The target is an RNA polymerase from Paenibacillus, and the stretch used here may be only one domain of it.

Target sequence: MAPETEQELEVKLAKKGNHEAFINLIRPLELQMYNIAKAILRHDEDCADALQEAILQAYKSLPSLREASFFKTWLFRILINECNRILRKKSNVVPLHNQEEARHVTPSIDVHIDLREAVYRLEEVSRTIVILHYFRDLPLRQIAEMLDLNEGAVKTRLHRARVTLSEWLANHRERKVNL
Starting binder, a minibinder of 73 residues: MDPIDFFFIFMKMIVDYLKDLKENGEIDNEKIKEYEEYLMELFKEYVKENKIDDKEVEKFKKEFKKIMKKILQ

This is the structural model for those sequences.
Amino acid sequence: MAPETEQELEVKLAKKGNHEAFINLIRPLELQMYNIAKAILRHDEDCADALQEAILQAYKSLPSLREASFFKTWLFRILINECNRILRKKSNVVPLHNQEEARHVTPSIDVHIDLREAVYRLEEVSRTIVILHYFRDLPLRQIAEMLDLNEGAVKTRLHRARVTLSEWLANHRERKVNL
Amino acid sequence: MDPIDFFFIFMKMIVDYLKDLKENGEIDNEKIKEYEEYLMELFKEYVKENKIDDKEVEKFKKEFKKIMKKILQ
């Protein structure tokens, strides 16, 4: 049995209500949390909101964490869930003018709008994997740990995302030729 | 995320897909060249729509050419 880490000791203290211990757990992870949120969300203001809410949820939910060694993975899962909640909330807002046409209307032949829609139509976990792997250059093993998936499941989702985008590309070429 | 980063992600995903198909014997170099030509055509339209500056365009072209040369060998 390996000795308890400093993180594991801080988790135990924070579960007993030690506010300083909780702050000590969060502080070294804040930059990585922001980089993860930035990879998922498009707007810095949303990233700040996601971090603030994730930290609050982590504080409230910490007593339910059963294994102190899972703190980092557990925290990042809360963050990713909050990022997804923000994306869902924003997709329910309907602007009244030309931006509404560009964002919510049937996909157009405009490459800018169509490509963005194709990526955002990926289901949320798959989109997260794509962004973390291709934009943040994270190895698949680390992504699997963050999302509480085995590496095989990450590979499968990544493959399906590639197939989806390749089909979009073929379909886009077909539409352009026929128009 | 910058418009150029978005297209890089898209391009890398398509290239990885083409590599898999080639390794499985499901696609040949002639078809991969068709994808290369179409991806460059798509990129040119994307550059215009997003007003991507020439420095970033040249960086993408160099990286794309390097990647496609490697997959086609």
């Amino acid at each position: 049995m390996a000795p308890e880490t400093e993180q594991e000791l801080e988790v135990k203290l924070a579960k007993k209500g030690n506010h300083e211990a909780f702050i000590n757990l969060i502080r070294p992870l804040e930059l990585q949390m922001y980089n993860i949120a930035k990879a998922i969300l498009r707007h810095d203001e949303d990233c700040a909101d996601a971090l603030q809410e994730a930290i609050l949820q982590a504080y409230k939910s910490l007593p339910s964490l059963r294994e102190a060694s899972f703190f980092k993975t557990w925290l990042f899962r809360i963050l990713i869930n909050e990022c997804n909640r923000i994306l869902r909330k924003k997709s329910n807002v309907v602007p009244l003018h030309n931006q509404e046409e560009a964002r919510h209307v049937t996909p157009s032949i405009d490459v800018h709008i169509d490509l963005r829609e194709a990526v955002y139509r990926l289901e949320e976990v798959s989109r997260t994997i794509v962004i973390l792997h291709y934009f943040r250059d994270l190895p698949l093993r680390q992504i699997a740990e963050m999302l509480d998936l085995n590496e095989g499941a990450v590979k499968t989702r990544l493959h399906r995302a590639r197939v989806t985008l390749s089909e979009w590309l073929a379909n886009h070429r077909e539409r352009k030729v026929n128009l | 995320m910058d418009p150029i980063d978005f297209f890089f992600i898209f391009m890398k995903m398509i290239v990885d897909y083409l590599k898999d198909l080639k390794e499985n014997g499901e696609i040949d170099n002639e078809k991969i060249k068709e994808y290369e030509e179409y991806l460059m055509e798509l990129f040119k339209e994307y550059v215009k729509e997003n007003k991507i500056d020439d420095k970033e365009v040249e960086k993408f072209k160099k990286e794309f050419k390097k990647i496609m040369k490697k997959i086609l060998q």

Structures and outcomes alike are computed here, not measured: they are likely, but no experiment has checked them.

What Y35W does, basically, is sharply reduce predicted binding. Tyr35 sits on the binder's second helix, where its ring rests against the target's Leu169. With tryptophan in its place, the model no longer settles on a reliable placement, so there are no new contacts to describe. Both side chains are aromatic, so the extra bulk of tryptophan is the likelier problem. The starting design remains the best design so far.

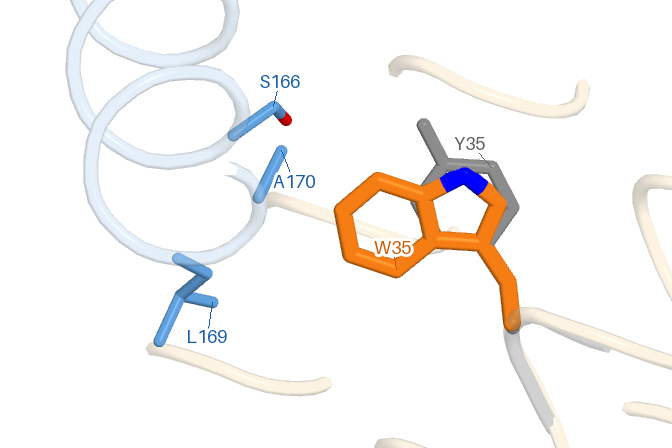
Close-up of Y35W, with the old side chain in gray, the new one in orange and the target's Ser166, Leu169 and Ala170 in blue. The close-ups each come from a single predicted structure, whose polar contacts are dashed; the text follows the consensus of the predictions, so the two can differ.

The Y38S change seems to hurt, by a plain margin, in the model's prediction. Tyr38, also on the second helix, packs against the target's Leu169 and Arg173, and hydrogen-bonds to His172 and to the backbone of Arg173. Serine keeps some packing on Leu169 and a hydrogen bond to Arg173, but loses the rest. Around it, the binder's Leu42 gains His172, while Phe10 loses Leu169, and Tyr46 and Glu49 both lose Val111. Serine is probably too small to cover what the tyrosine ring covers. The substitution is not kept.

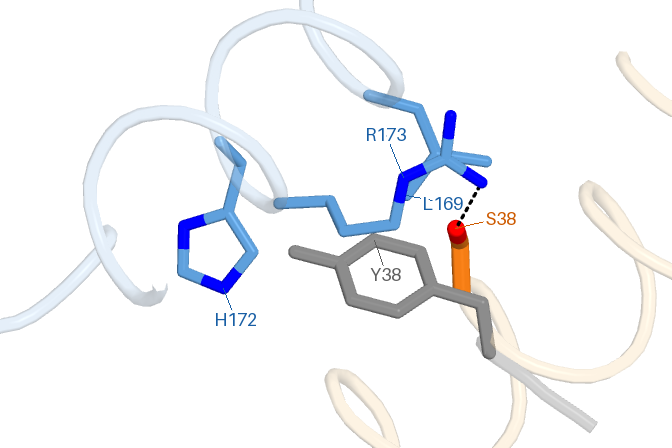
Close-up of Y38S, with the target's Leu169, His172 and Arg173.

Shown here is this binder carrying E45Q, which is predicted to match the best design so far in binding the target. Glu45, on the second helix, forms a salt bridge with the target's Lys176 and packs on Val111. Glutamine has no charge to offer the lysine, and it makes only faint contact with Asp110, His112 and Lys176. The binder's Glu49, meanwhile, no longer sits close to the like-charged Asp110. Losing an attraction and a repulsion together may explain why the prediction hardly moves. Glu45 stays.

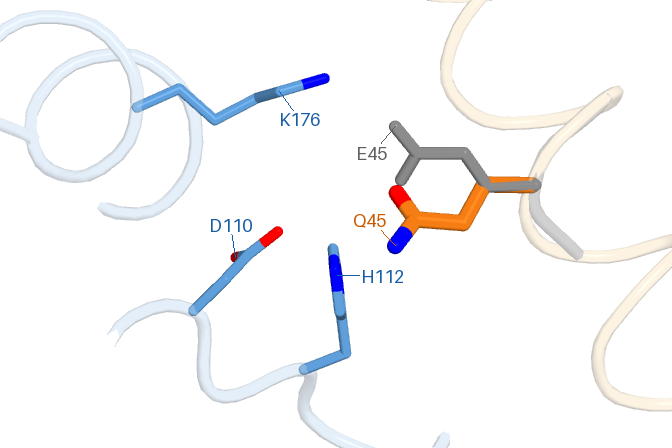
Close-up of E45Q, the old binder laid onto the new pose, with the target's Asp110, His112 and Lys176.

What Y35R does, basically, is cut predicted binding heavily. This step returns to Tyr35 and its packing on the target's Leu169. Arginine is long, flexible and charged, and the model finds no dependable position for the altered binder. A charged chain is a poor stand-in for a ring resting on leucine, which may be the reason. Tyr35 is retained.

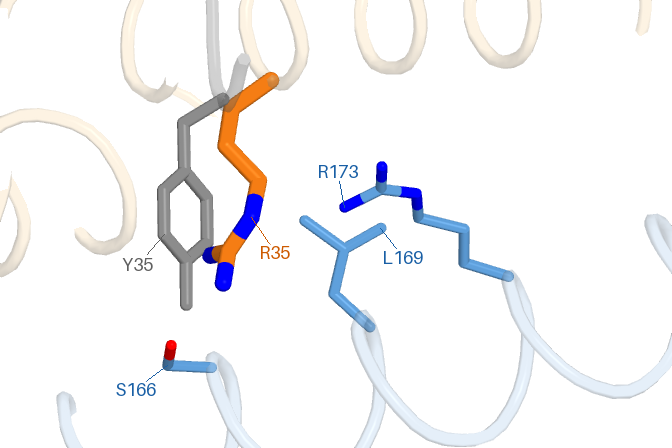
Close-up of Y35R, with the target's Ser166, Leu169 and Arg173.

The D16E change seems to hurt, again by a plain margin, as far as the model can tell. Asp16 lies on the binder's first helix, hydrogen-bonded to the target's Tyr134, salt-bridged to Arg162 and packed against both. Glutamate carries the same charge and keeps every one of these contacts, and the binder's Glu34 even gains a salt bridge with Arg173. The contacts therefore don't explain the loss. The longer side chain may simply fit less comfortably, but that is a guess. Asp16 stays in the best design so far.

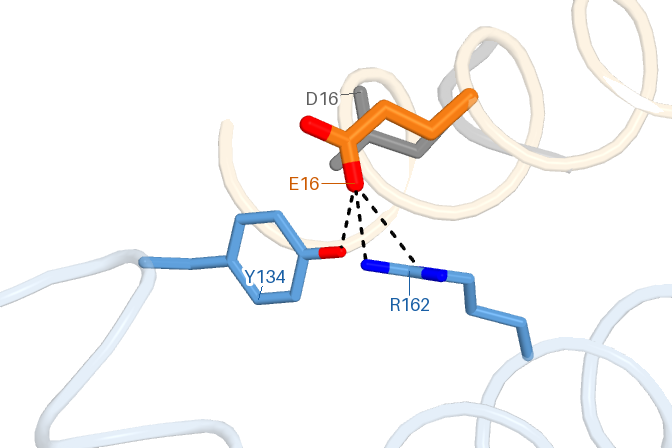
Close-up of D16E, with the target's Tyr134 and Arg162.

Shown here is this binder carrying F7N, which is predicted to fall far short of the best design so far in binding the target. Phe7, on the first helix, packs on the target's Leu115. With asparagine there, the model gives no trustworthy placement. Asparagine is polar and smaller, so it probably makes a poor partner for a leucine. Phe7 is kept for now.

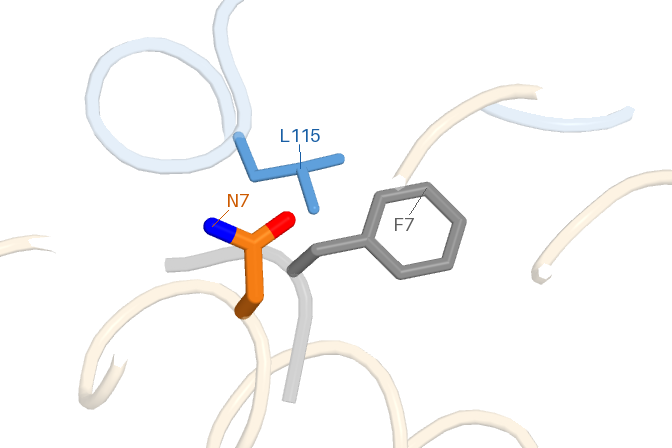
Close-up of F7N, with the target's Leu115.

What M13Q does, basically, is reduce predicted binding by a large amount. Met13, on the first helix, touches a broad patch of the target: Val130, Tyr134, Ala161, Arg162 and Leu165. Glutamine is of similar length but polar, and the modelled complex loses its definition. Putting a polar group into a largely greasy patch is the likely cost. Met13 remains.

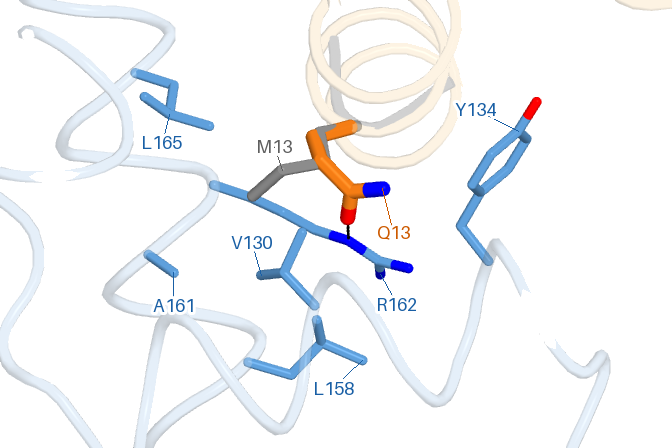
Close-up of M13Q, with the target's Val130, Tyr134, Leu158, Ala161, Arg162 and Leu165.

The D5Q change seems to hurt badly, according to the prediction. Asp5, near the start of the first helix, packs against the target's Phe135. Glutamine, longer and uncharged, makes no lasting contact with the target. Farther away, the binder's Leu42, Tyr46 and Glu49 all lose their packing on Val111. The lost contacts agree with the poorer prediction, though they don't show why so small a swap reaches so far. Asp5 is retained.

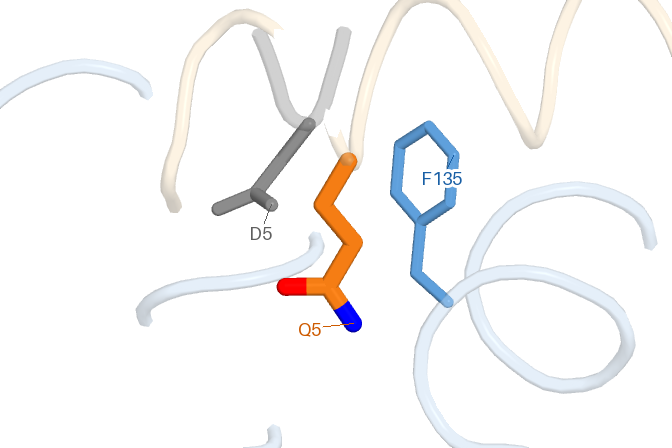
Close-up of D5Q, with the target's Phe135.

Shown here is this binder carrying L42K, which is predicted to do far worse than the best design so far in binding the target. Leu42, on the second helix, packs on the target's Val111. Lysine leaves the model without a clear placement. A positive charge gains little beside valine, which may be what counts here. Leu42 stays.

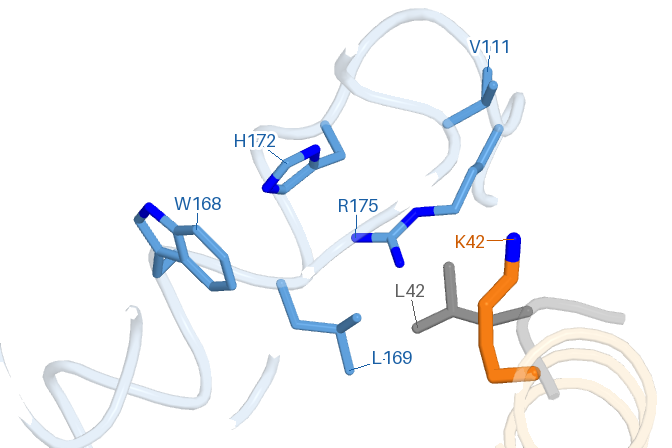
Close-up of L42K, with the target's Val111, Trp168, Leu169, His172 and Arg175.

What L42Q does, basically, is weaken predicted binding severely. The position is the same, and so is the contact at stake, Leu42 against the target's Val111. Glutamine is polar but uncharged, and the placement is again unreliable. Since lysine and glutamine both fare badly, polarity itself seems a likelier cause than charge alone. The best design so far is still the starting one.

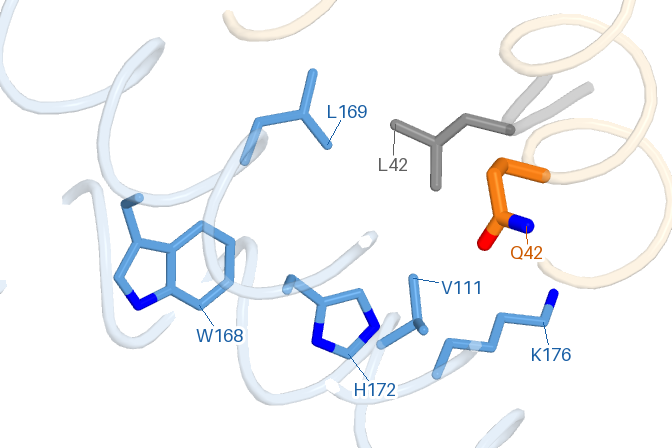
Close-up of L42Q, with the target's Val111, Trp168, Leu169, His172 and Lys176.

The F7L change seems to help, by a plain margin, in the model's prediction. Phe7 packs on the target's Leu115, whereas Leu7 only grazes it. Elsewhere the binder's Lys12 gains a salt bridge with Asp137, while Ile14 loses Ser166, and Tyr46 and Glu49 lose Val111. The contacts alone don't account for the gain. Perhaps a smaller side chain that is still greasy suits this spot better. F7L is carried forward, and the best design so far now has Leu7.

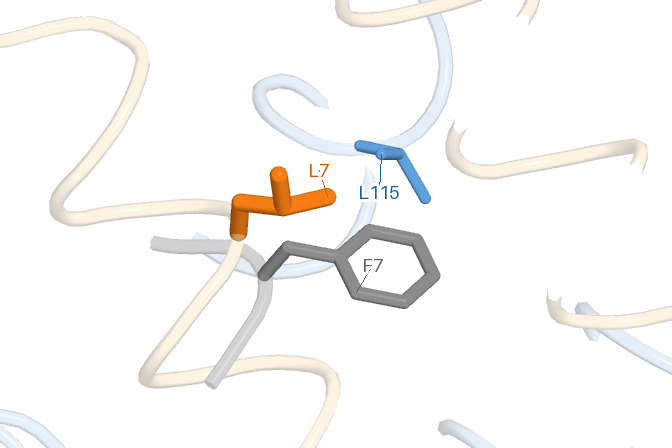
Close-up of F7L, with the target's Leu115.

Shown here is this binder carrying M13A on top of F7L, which is predicted to outperform the best design so far in binding the target. Met13 reaches several target residues, but Ala13 packs only on Tyr134. The binder's Ile14 gains Ser166, and Leu42 gains Trp168 and His172. Tyr38 loses its packing on Leu169 and its hydrogen bonds to His172 and to the backbone of Arg173. The smaller alanine may let the helices settle differently, trading contacts at one place for contacts at another. M13A is carried forward along with F7L.

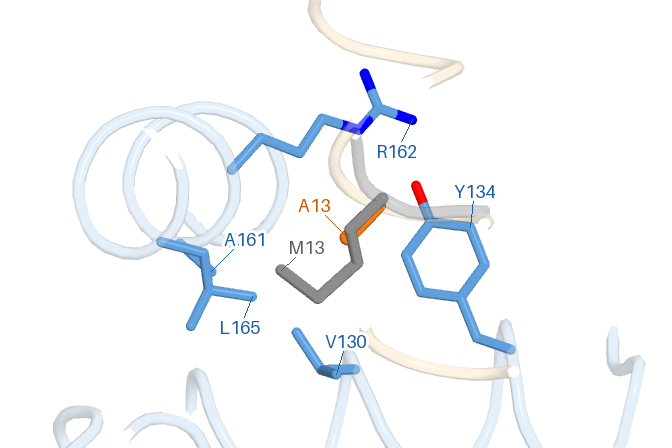
Close-up of M13A, with the target's Val130, Tyr134, Ala161, Arg162 and Leu165.

What N50L does, basically, is leave predicted binding about as it was. Asn50, on the second helix, hydrogen-bonds to the target's Arg116. Leucine cannot do that, and packs on His112 instead. The binder's Pro3 also gains His112, Tyr38 regains Leu169 and Tyr46 gains Val111, while Leu42 loses His172. A polar contact seems to be exchanged for greasy ones at little net effect. Asn50 stays.

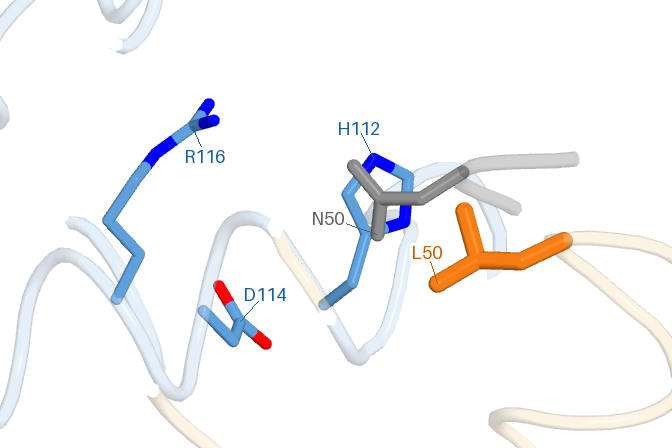
Close-up of N50L, with the target's His112, Asp114 and Arg116.

The K12R change seems to do nothing much, on the model's reckoning. Lys12, on the first helix, packs on the target's Tyr134 and hydrogen-bonds to its backbone. Arginine does both as well, and Tyr38 regains packing on Leu169 and adds contacts with His172. Keeping the positive charge probably keeps the role. Lys12 is left in place.

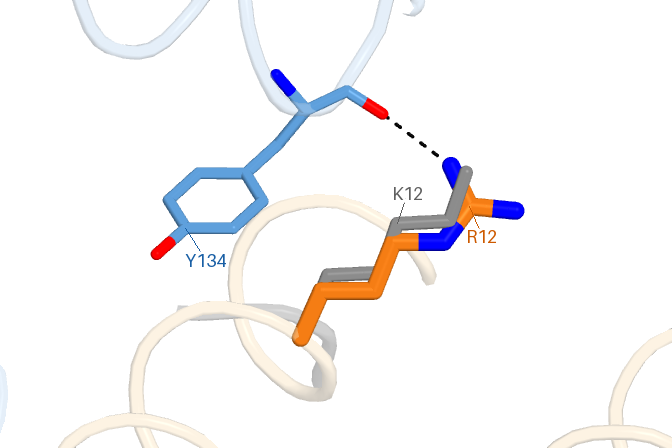
Close-up of K12R, with the target's Tyr134.

Shown here is this binder carrying L7E, which is predicted to underperform the best design so far in binding the target. Glu7 actually packs on the target's Leu115 more firmly than Leu7 does. The binder's Phe10 gains Ala118, and Tyr38 gains Leu169 and a hydrogen bond to His172, but Leu42 loses Leu115, Trp168 and His172. A charge beside a leucine is likely unfavorable, even with more contact. Leu7 stays.

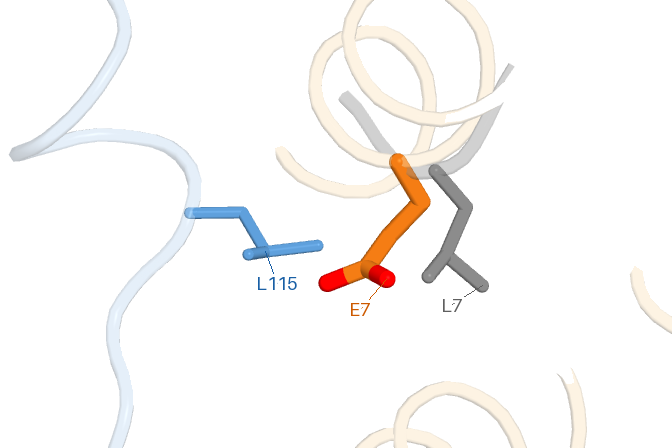
Close-up of L7E, with the target's Leu115.

The best design overall is therefore the starting binder with F7L and M13A, and it is predicted to bind far better than the start.

Final binder: MDPIDFLFIFMKAIVDYLKDLKENGEIDNEKIKEYEEYLMELFKEYVKENKIDDKEVEKFKKEFKKIMKKILQ

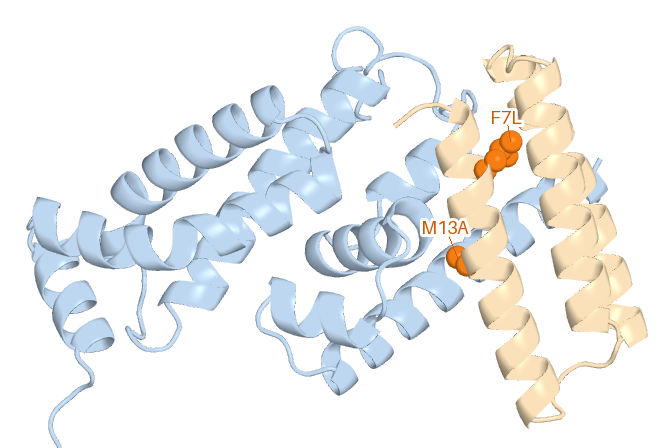
The whole final complex, with the target in pale blue, the binder in pale orange and the side chains that differ from the start as orange spheres.

For this target, the predictions favor two helices with a greasy core and charges placed around it. On the first helix, position 7 favors a modest hydrophobic side chain: leucine does better than phenylalanine, and asparagine and glutamate do poorly. Position 13 favors small alanine over methionine, and glutamine should be avoided. Asp5 and Asp16 are best left alone, the latter facing the target's Tyr134 and Arg162; even glutamate is worse at 16. On the second helix, Tyr35 sits on Leu169 and tolerates neither tryptophan nor arginine. Tyr38 is better than serine near Leu169 and Arg173, and position 42 needs leucine rather than lysine or glutamine. Positions 12, 45 and 50 look more forgiving, at least to the single substitution tried at each. Phe6, Phe10, Ile14 and Leu39 also pack on the target in the final model, but no step tests them, so their importance is only inferred.